# A minibinder for glutathione transferase lambda 2

The binder covered a largely helical surface of glutathione transferase lambda 2 from Mesangiospermae, where a hydrophobic patch is bordered by polar side chains and exposed backbone.

Target sequence, possibly a single domain of the protein: MQDPDKRQFAEELLSYTDSFNKGVITSFKADGMNDAGAAFDYIEMALSKFDDGPFFLGQFSLVDIAYAPFIERFQPFLLDVKKYDIKAGRPKLATWIEEMNKNEAYKQTSLDPEEYIATYKKRFLAQL

Starting 92-residue minibinder: SIKEIAKEFFDYFSEDGEYHSSYINRYAILNILRFLVRNIDSKHKEEFKKLEDLAEKLEEKIKDDDDDDEEIEEIIEEAEEVLEELKEKLEQ

Binder helix 3 lay across target Ile65, Ala66, Pro69 and Phe70 and extended toward Ala105 through Thr109. Helix 1 met target Met1, Leu14, Phe60 and Leu62, and the loop before helix 3 touched target Thr17 and Asp18. All structures and binding effects described here were computed, and none has been tested experimentally. Each design was built from the current lead, the best design up to that point, and compared with it.

## Helix 3 and its neighbors

The first design, p.Glu8Asp with p.Arg34Lys, ranked better than the starting binder and became the current lead. The shorter acid in helix 1 kept its packing and backbone hydrogen bond with target Met1. In helix 3, Lys34 only grazed target Thr109, whereas the arginine had bonded to that backbone and packed against target Leu111. Binder Arg38 gained packing on target Gln108, but the contacts did not clearly explain the improvement.

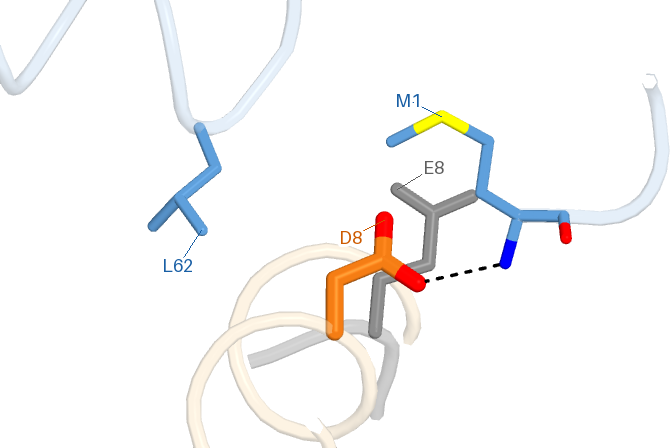
The p.Glu8Asp edit near target Met1 and Leu62, with the old side chain gray, the new one orange and target residues blue. Here and below, any dashes link polar atoms that lie close in one sampled model; only those that persist from model to model count as bonds in the text.

Combining p.Tyr27Asn and p.Ala28Glu was predicted to be very harmful, and no reliable binding mode emerged. Binder Tyr27 had rested on target Phe70 and Arg73 and hydrogen-bonded to Arg123. Binder Ala28 had fitted against target Thr17, Ala66 and Phe70, a snug site that probably had little room for a charged glutamate.

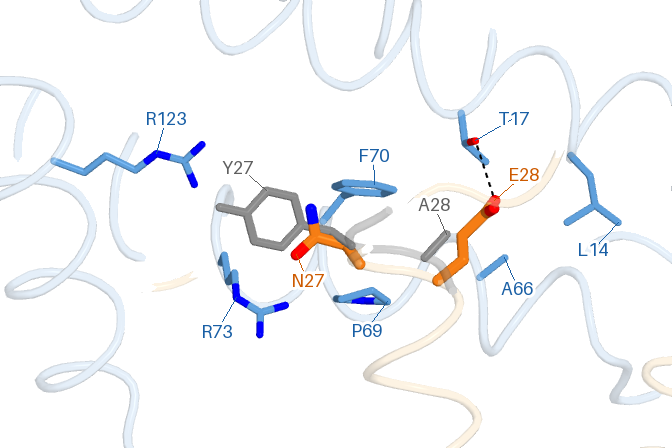
The p.Tyr27Asn and p.Ala28Glu edits near target Thr17, Ala66, Phe70 and Arg73.

A design with p.Asn25Val and p.Asn31Phe scored far below the current lead and could not be placed with confidence. Binder Asn25, in the loop, had hydrogen-bonded to target Thr17 and Asp18, and binder Asn31 to target Tyr106 and the Ile65 backbone. Hydrophobic side chains cannot form such bonds, which may explain the loss.

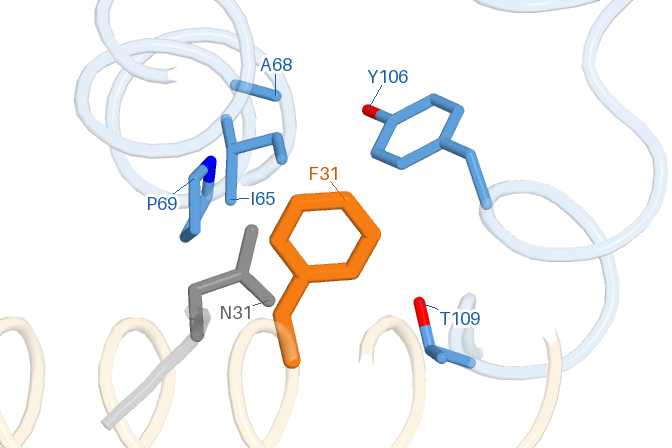
The p.Asn31Phe edit near target Ile65, Pro69 and Tyr106.

With p.Tyr12Leu, p.Asn25Ser and p.Ala28Glu, the modelled interface deteriorated sharply and its geometry became uncertain. Binder Tyr12 had packed against target Glu11 and Leu14. Serine may have been too short to replace Asn25 at target Asp18, and glutamate again occupied the tight alanine site, so no single cause could be identified.

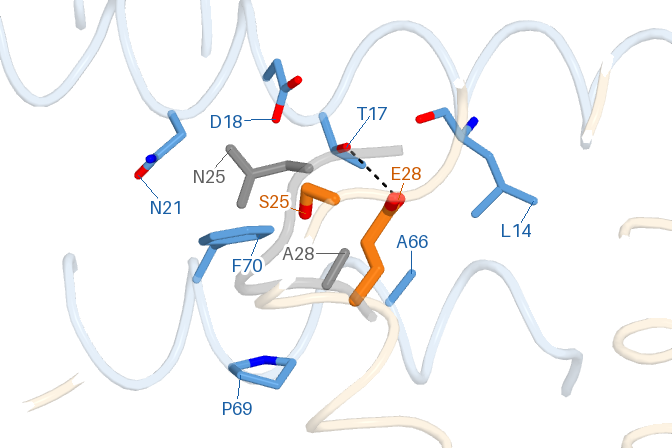
The p.Asn25Ser and p.Ala28Glu edits near target Thr17, Asp18, Ala66 and Phe70.

The edits p.Tyr23Pro, p.Arg38Lys and p.Lys63Glu were together predicted to be harmless, but brought no gain and were not kept. Binder Lys38 still packed on target Thr109, without the arginine's hydrogen bonds to the Gln108 and Thr109 backbone. Pro23 gave up a faint contact with target Leu14 and Ser15, and Glu63 just reached target Arg123. The lost bonds appeared dispensable in this combination.

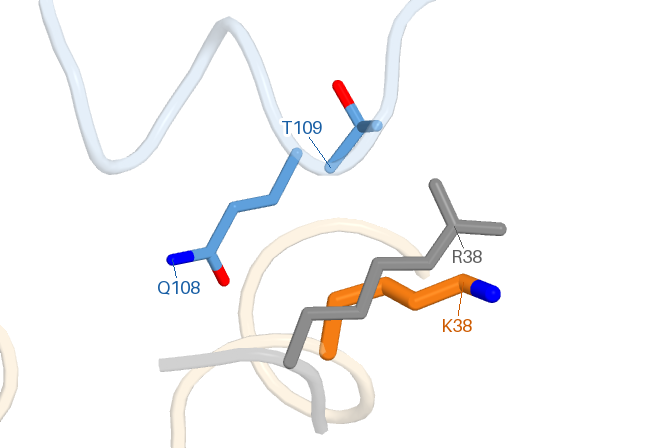
The p.Arg38Lys edit beside target Gln108 and Thr109.

## The far half of helix 3 and the hydrophobic patch

Pairing p.Asn31Leu with p.Phe35Met ranked far worse, leaving no dependable model of the complex. Leucine resembles asparagine in size but could not supply its hydrogen bonds. Binder Phe35 had sat among target Phe60, Ile65, Ala105 and Tyr106, a site that a flexible methionine may fill less well than a flat ring.

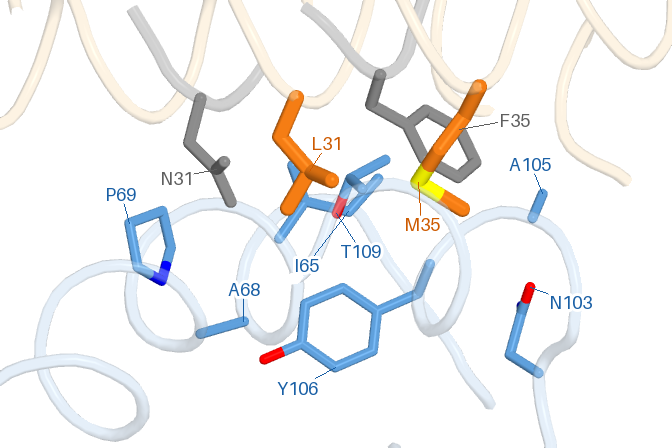
The p.Asn31Leu and p.Phe35Met edits near target Ile65, Pro69, Ala105 and Tyr106.

The design carrying p.Phe35Met and p.Asn39His also scored far below the current lead, with no trustworthy placement. Besides removing the ring, it replaced the binder asparagine that had bonded to the backbone of target Ala105. The repeated result cast suspicion on Met35 without isolating its effect.

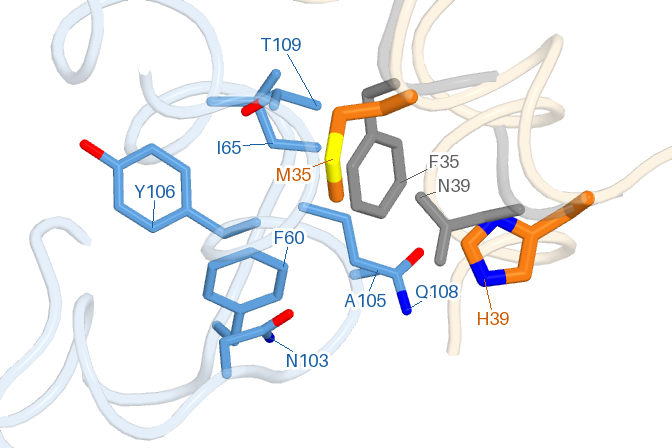
The p.Phe35Met and p.Asn39His edits near target Phe60, Ile65, Ala105 and Tyr106.

Introducing p.Phe9Lys and p.Arg38Gln was predicted to be highly harmful, and the binder lacked a well-defined position. Lysine put a charge where binder Phe9 had packed on target Leu62, while glutamine removed the positive charge beside target Gln108 and Thr109. Since Arg38 had been replaceable by lysine, its particular hydrogen bonds seemed a less likely cause than either change in charge.

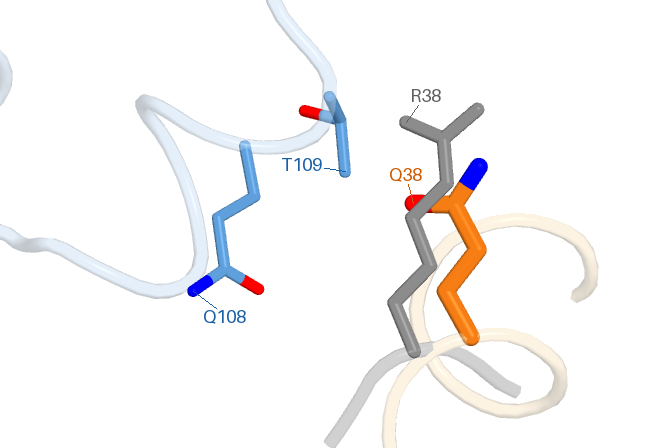
The p.Arg38Gln edit beside target Gln108 and Thr109.

A design with p.Asp8Trp, p.Tyr27Asp and p.Ile32Phe ranked about level with the current lead and was set aside. Binder Trp8 traded the hydrogen bond to target Met1 for broader packing that included Ala10, Leu57 and Leu62. Asp27 formed a salt bridge with target Arg73, and Phe32 added target Ala66 to its contacts with Leu62 and Ile65. Lost packing by binder Ile5, Phe9 and Tyr12 may have offset these gains.

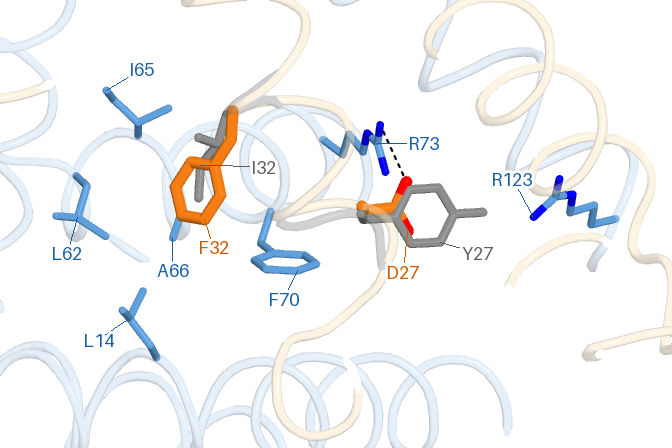
The p.Tyr27Asp and p.Ile32Phe edits near target Leu62, Ile65, Ala66 and Arg73.

The modelled interface fared about the same with p.Tyr23Lys and p.Asn31Asp, which were not adopted. Position 23 remained at the fringe. Binder Asp31 lost the bond to the target Ile65 backbone but kept the one to Tyr106, suggesting that a small hydrogen-bond acceptor could serve here.

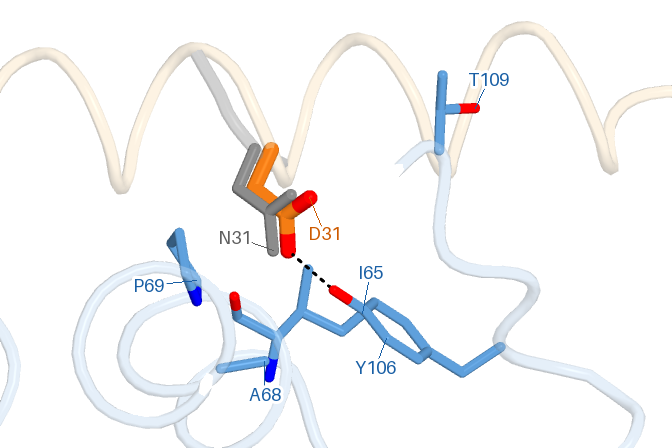
The p.Asn31Asp edit near target Ile65, Pro69 and Tyr106.

## The loop and ends of helix 3

Together, p.Asn25Ser and p.Asn39Val ranked far worse and gave no convincing complex. The edits removed the amides that had bonded to target Asp18 and the Ala105 backbone at opposite ends of helix 3. Valine also has a modest helix propensity, which may have contributed.

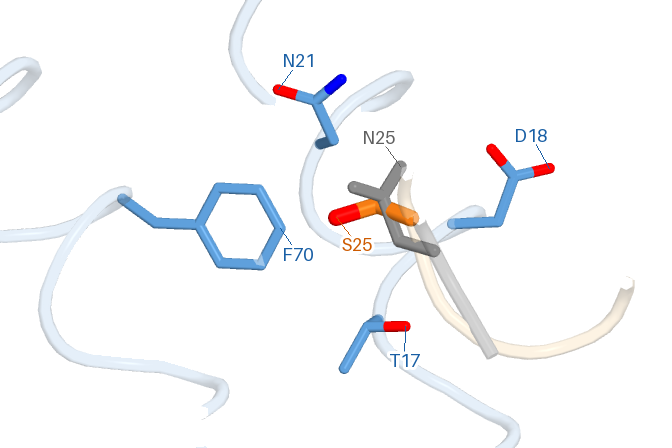
The p.Asn25Ser edit near target Thr17, Asp18 and Phe70.

The combination of p.Ile24Gly, p.Tyr27Asp and p.Ile32Gln scored far below the current lead, and its docking was uncertain. Asp27 had been tolerated earlier, pointing toward the other edits. Glycine removed the side chain that touched target Leu14, and glutamine brought a polar group to the site against target Leu62 and Ile65.

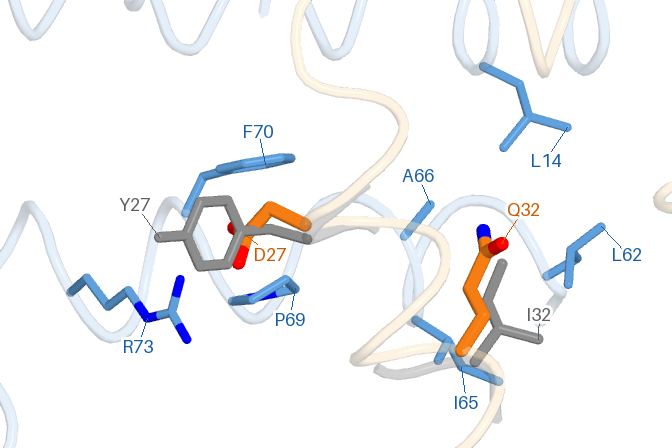
The p.Tyr27Asp and p.Ile32Gln edits, laid onto the earlier design's pose, near target Leu62, Ile65, Phe70 and Arg73.

Joining p.Tyr27Asp with p.Phe35Tyr was predicted to be harmless, and the current lead stayed in place. Binder Asp27 again formed a salt bridge with target Arg73. Tyr35 preserved the phenylalanine's contacts and also reached target Thr109, consistent with a preference for an aromatic ring.

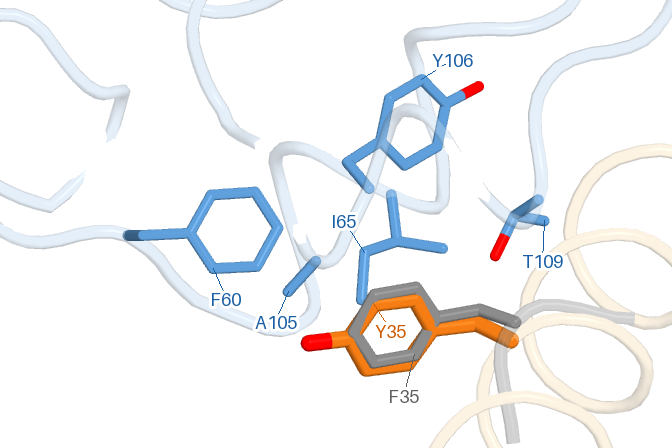
The p.Phe35Tyr edit among target Phe60, Ile65, Ala105, Tyr106 and Thr109.

The edits p.Ile2Tyr, p.Asn25Leu and p.Asn39Thr made the modelled interface deteriorate severely, leaving its arrangement unresolved. Binder Ile2 had only brushed target Ala105. The more probable cause was the loss of the asparagines, whose hydrogen bonds to target Asp18 and Ala105 the replacements were unlikely to reproduce.

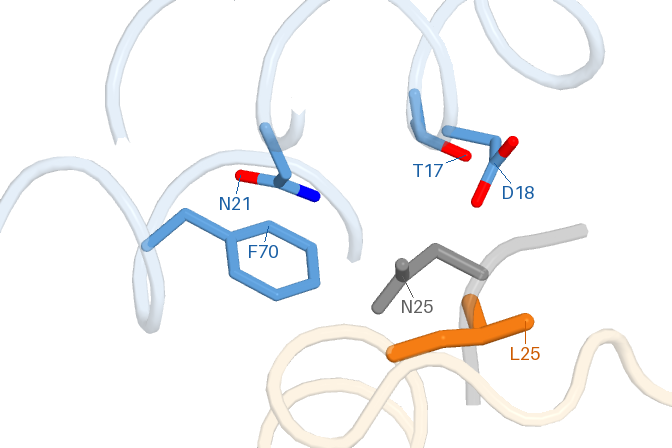
The p.Asn25Leu edit near target Thr17, Asp18 and Phe70.

## The edge around target Arg73 and Arg123

A design with p.Phe9Val and p.Asp65Gln ranked far better and became the current lead. Binder Val9 kept hydrophobic contact with target Leu62 using a smaller side chain. In a binder loop, Gln65 packed against target Arg123 in place of the aspartate's salt bridge. Binder Ile5 and Ile32 lost some packing, so the contacts offered no clear explanation for the large gain, and neither edit could be credited alone.

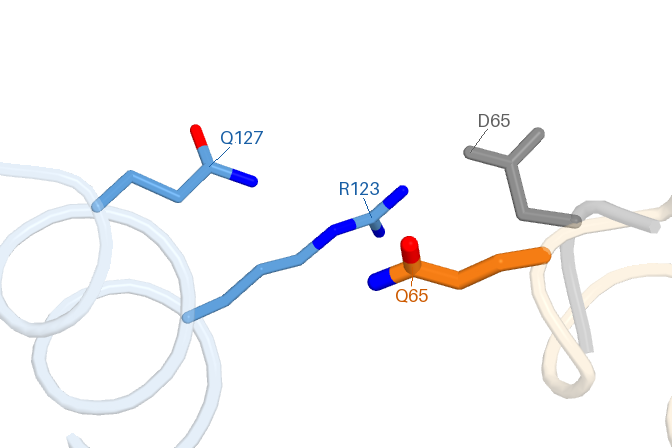
The p.Asp65Gln edit near target Arg123 and Gln127.

Adding p.Tyr23Trp and p.Tyr27Phe was predicted to be helpful, and both were carried forward. Binder Trp23 lightly touched target Leu14, Ser15, Thr17 and Asp18, where the tyrosine had packed on Ser15. Phe27 retained target Phe70 and Arg73 without needing a hydroxyl. Binder Ile32 gained packing on target Ile65 and Ala66, and binder Lys34 bonded to the target Thr109 backbone, suggesting that helix 3 had settled more closely.

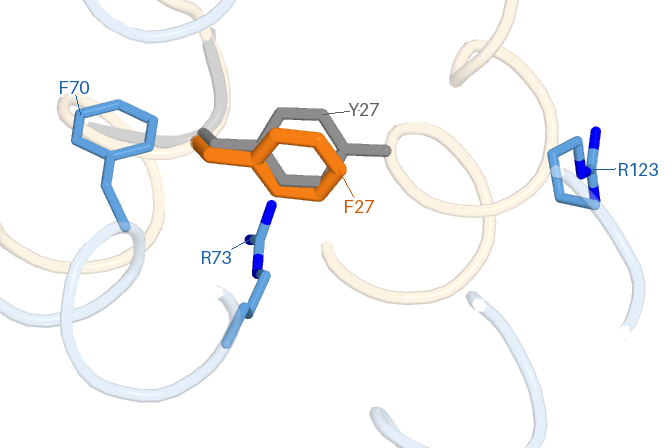
The p.Tyr27Phe edit near target Phe70, Arg73 and Arg123.

The modelled interface improved with p.Phe27Met, p.Lys63Glu and p.Asp66Glu, giving a new current lead. Binder Met27 extended its packing to target Pro69 while keeping Phe70 and Arg73. Neither new glutamate made a steady target contact, but binder Glu74 and Glu78 in helix 5 gained salt bridges with target Arg73. The flexible methionine and a more negative binder surface may both have suited this basic edge.

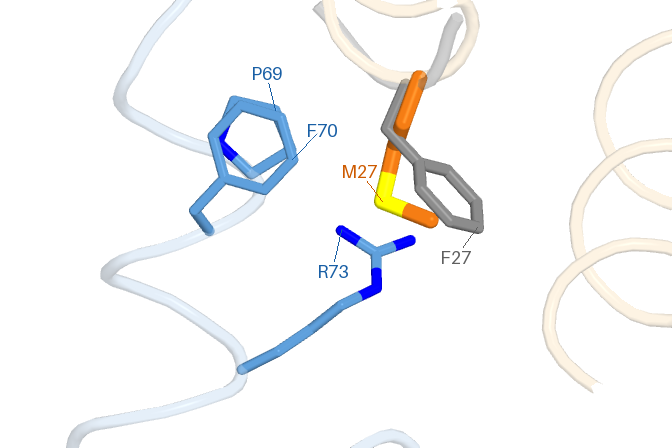
The p.Phe27Met edit against target Pro69, Phe70 and Arg73.

The pair p.Ile24Phe and p.Glu74Met scored below the current lead and was dropped. Binder Phe24 touched target Leu14 as the isoleucine had. Met74 exchanged salt bridges with target Arg73 and Arg123 for packing on Tyr116 and Thr119, apparently a poor trade.

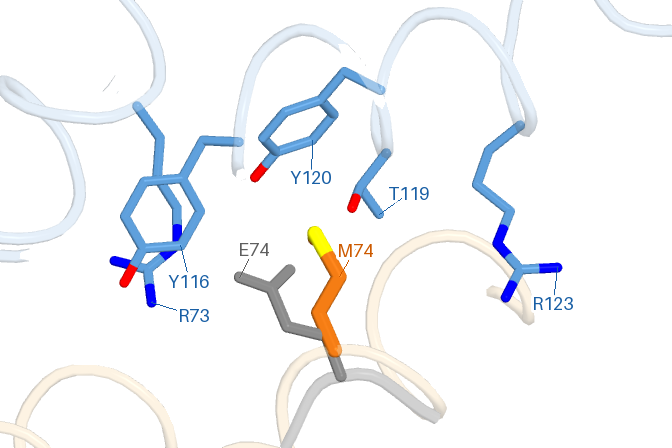
The p.Glu74Met edit near target Arg73, Tyr116, Thr119 and Arg123.

A design with p.Ala28Phe and p.Glu70Trp ranked far worse and was not kept. Binder Trp70 spread from target Arg123 onto target Ile25, Phe28 and Tyr120. However, the binder's new Phe28 met target Leu14 and Ala66 while losing Thr17 and Phe70. Binder Tyr12 and Ile24 lost packing, and Asn25 lost its backbone bond to target Thr17. The added bulk probably displaced the loop, although the edits were not tested separately.

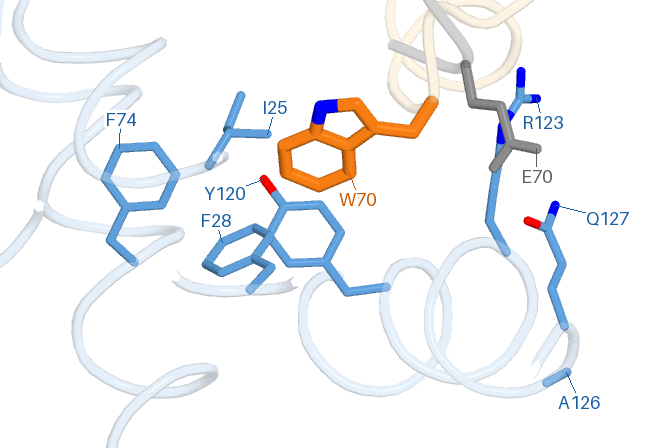
The p.Glu70Trp edit near target Ile25, Phe28, Tyr120 and Arg123.

## The complete interface

The best design carried p.Glu8Asp, p.Phe9Val, p.Tyr23Trp, p.Tyr27Met, p.Arg34Lys, p.Lys63Glu, p.Asp65Gln and p.Asp66Glu. It ranked far better than the starting binder, and its interface was predicted with confidence.

Best design: SIKEIAKDVFDYFSEDGEYHSSWINRMAILNILKFLVRNIDSKHKEEFKKLEDLAEKLEEKIEDQEDDDEEIEEIIEEAEEVLEELKEKLEQ

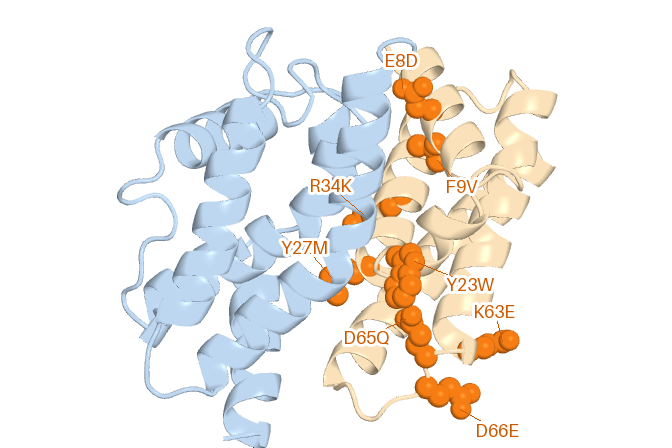
The whole final complex, with the target pale blue, the binder pale orange and side chains that differ from the start as orange spheres.

Because edits always came in groups, preferences at single positions remained inferences. The predictions favored a compact core on binder helix 3: alanine at 28 against target Thr17, Ala66 and Phe70, a hydrophobic residue at 32 against target Ile65, and an aromatic ring at 35 between target Phe60 and Tyr106. Around it, they favored binder Asn25 for target Asp18, asparagine or aspartate at 31 for target Tyr106, and Asn39 for the target Ala105 backbone.

Farther out, the models favored valine at binder position 9 and glutamine at 65 as a pair, a basic residue at 38, and glutamates at 74 and 78 facing the target's arginine-bearing edge. Binder positions 8, 23 and 27 accepted varied chemistry, with methionine at 27 in the best design. The predictions argued against bulk or charge at 28, lysine at 9, glycine at 24, glutamine at 32, methionine at 35, and hydrophobic replacements for the hydrogen-bonding asparagines or Glu74.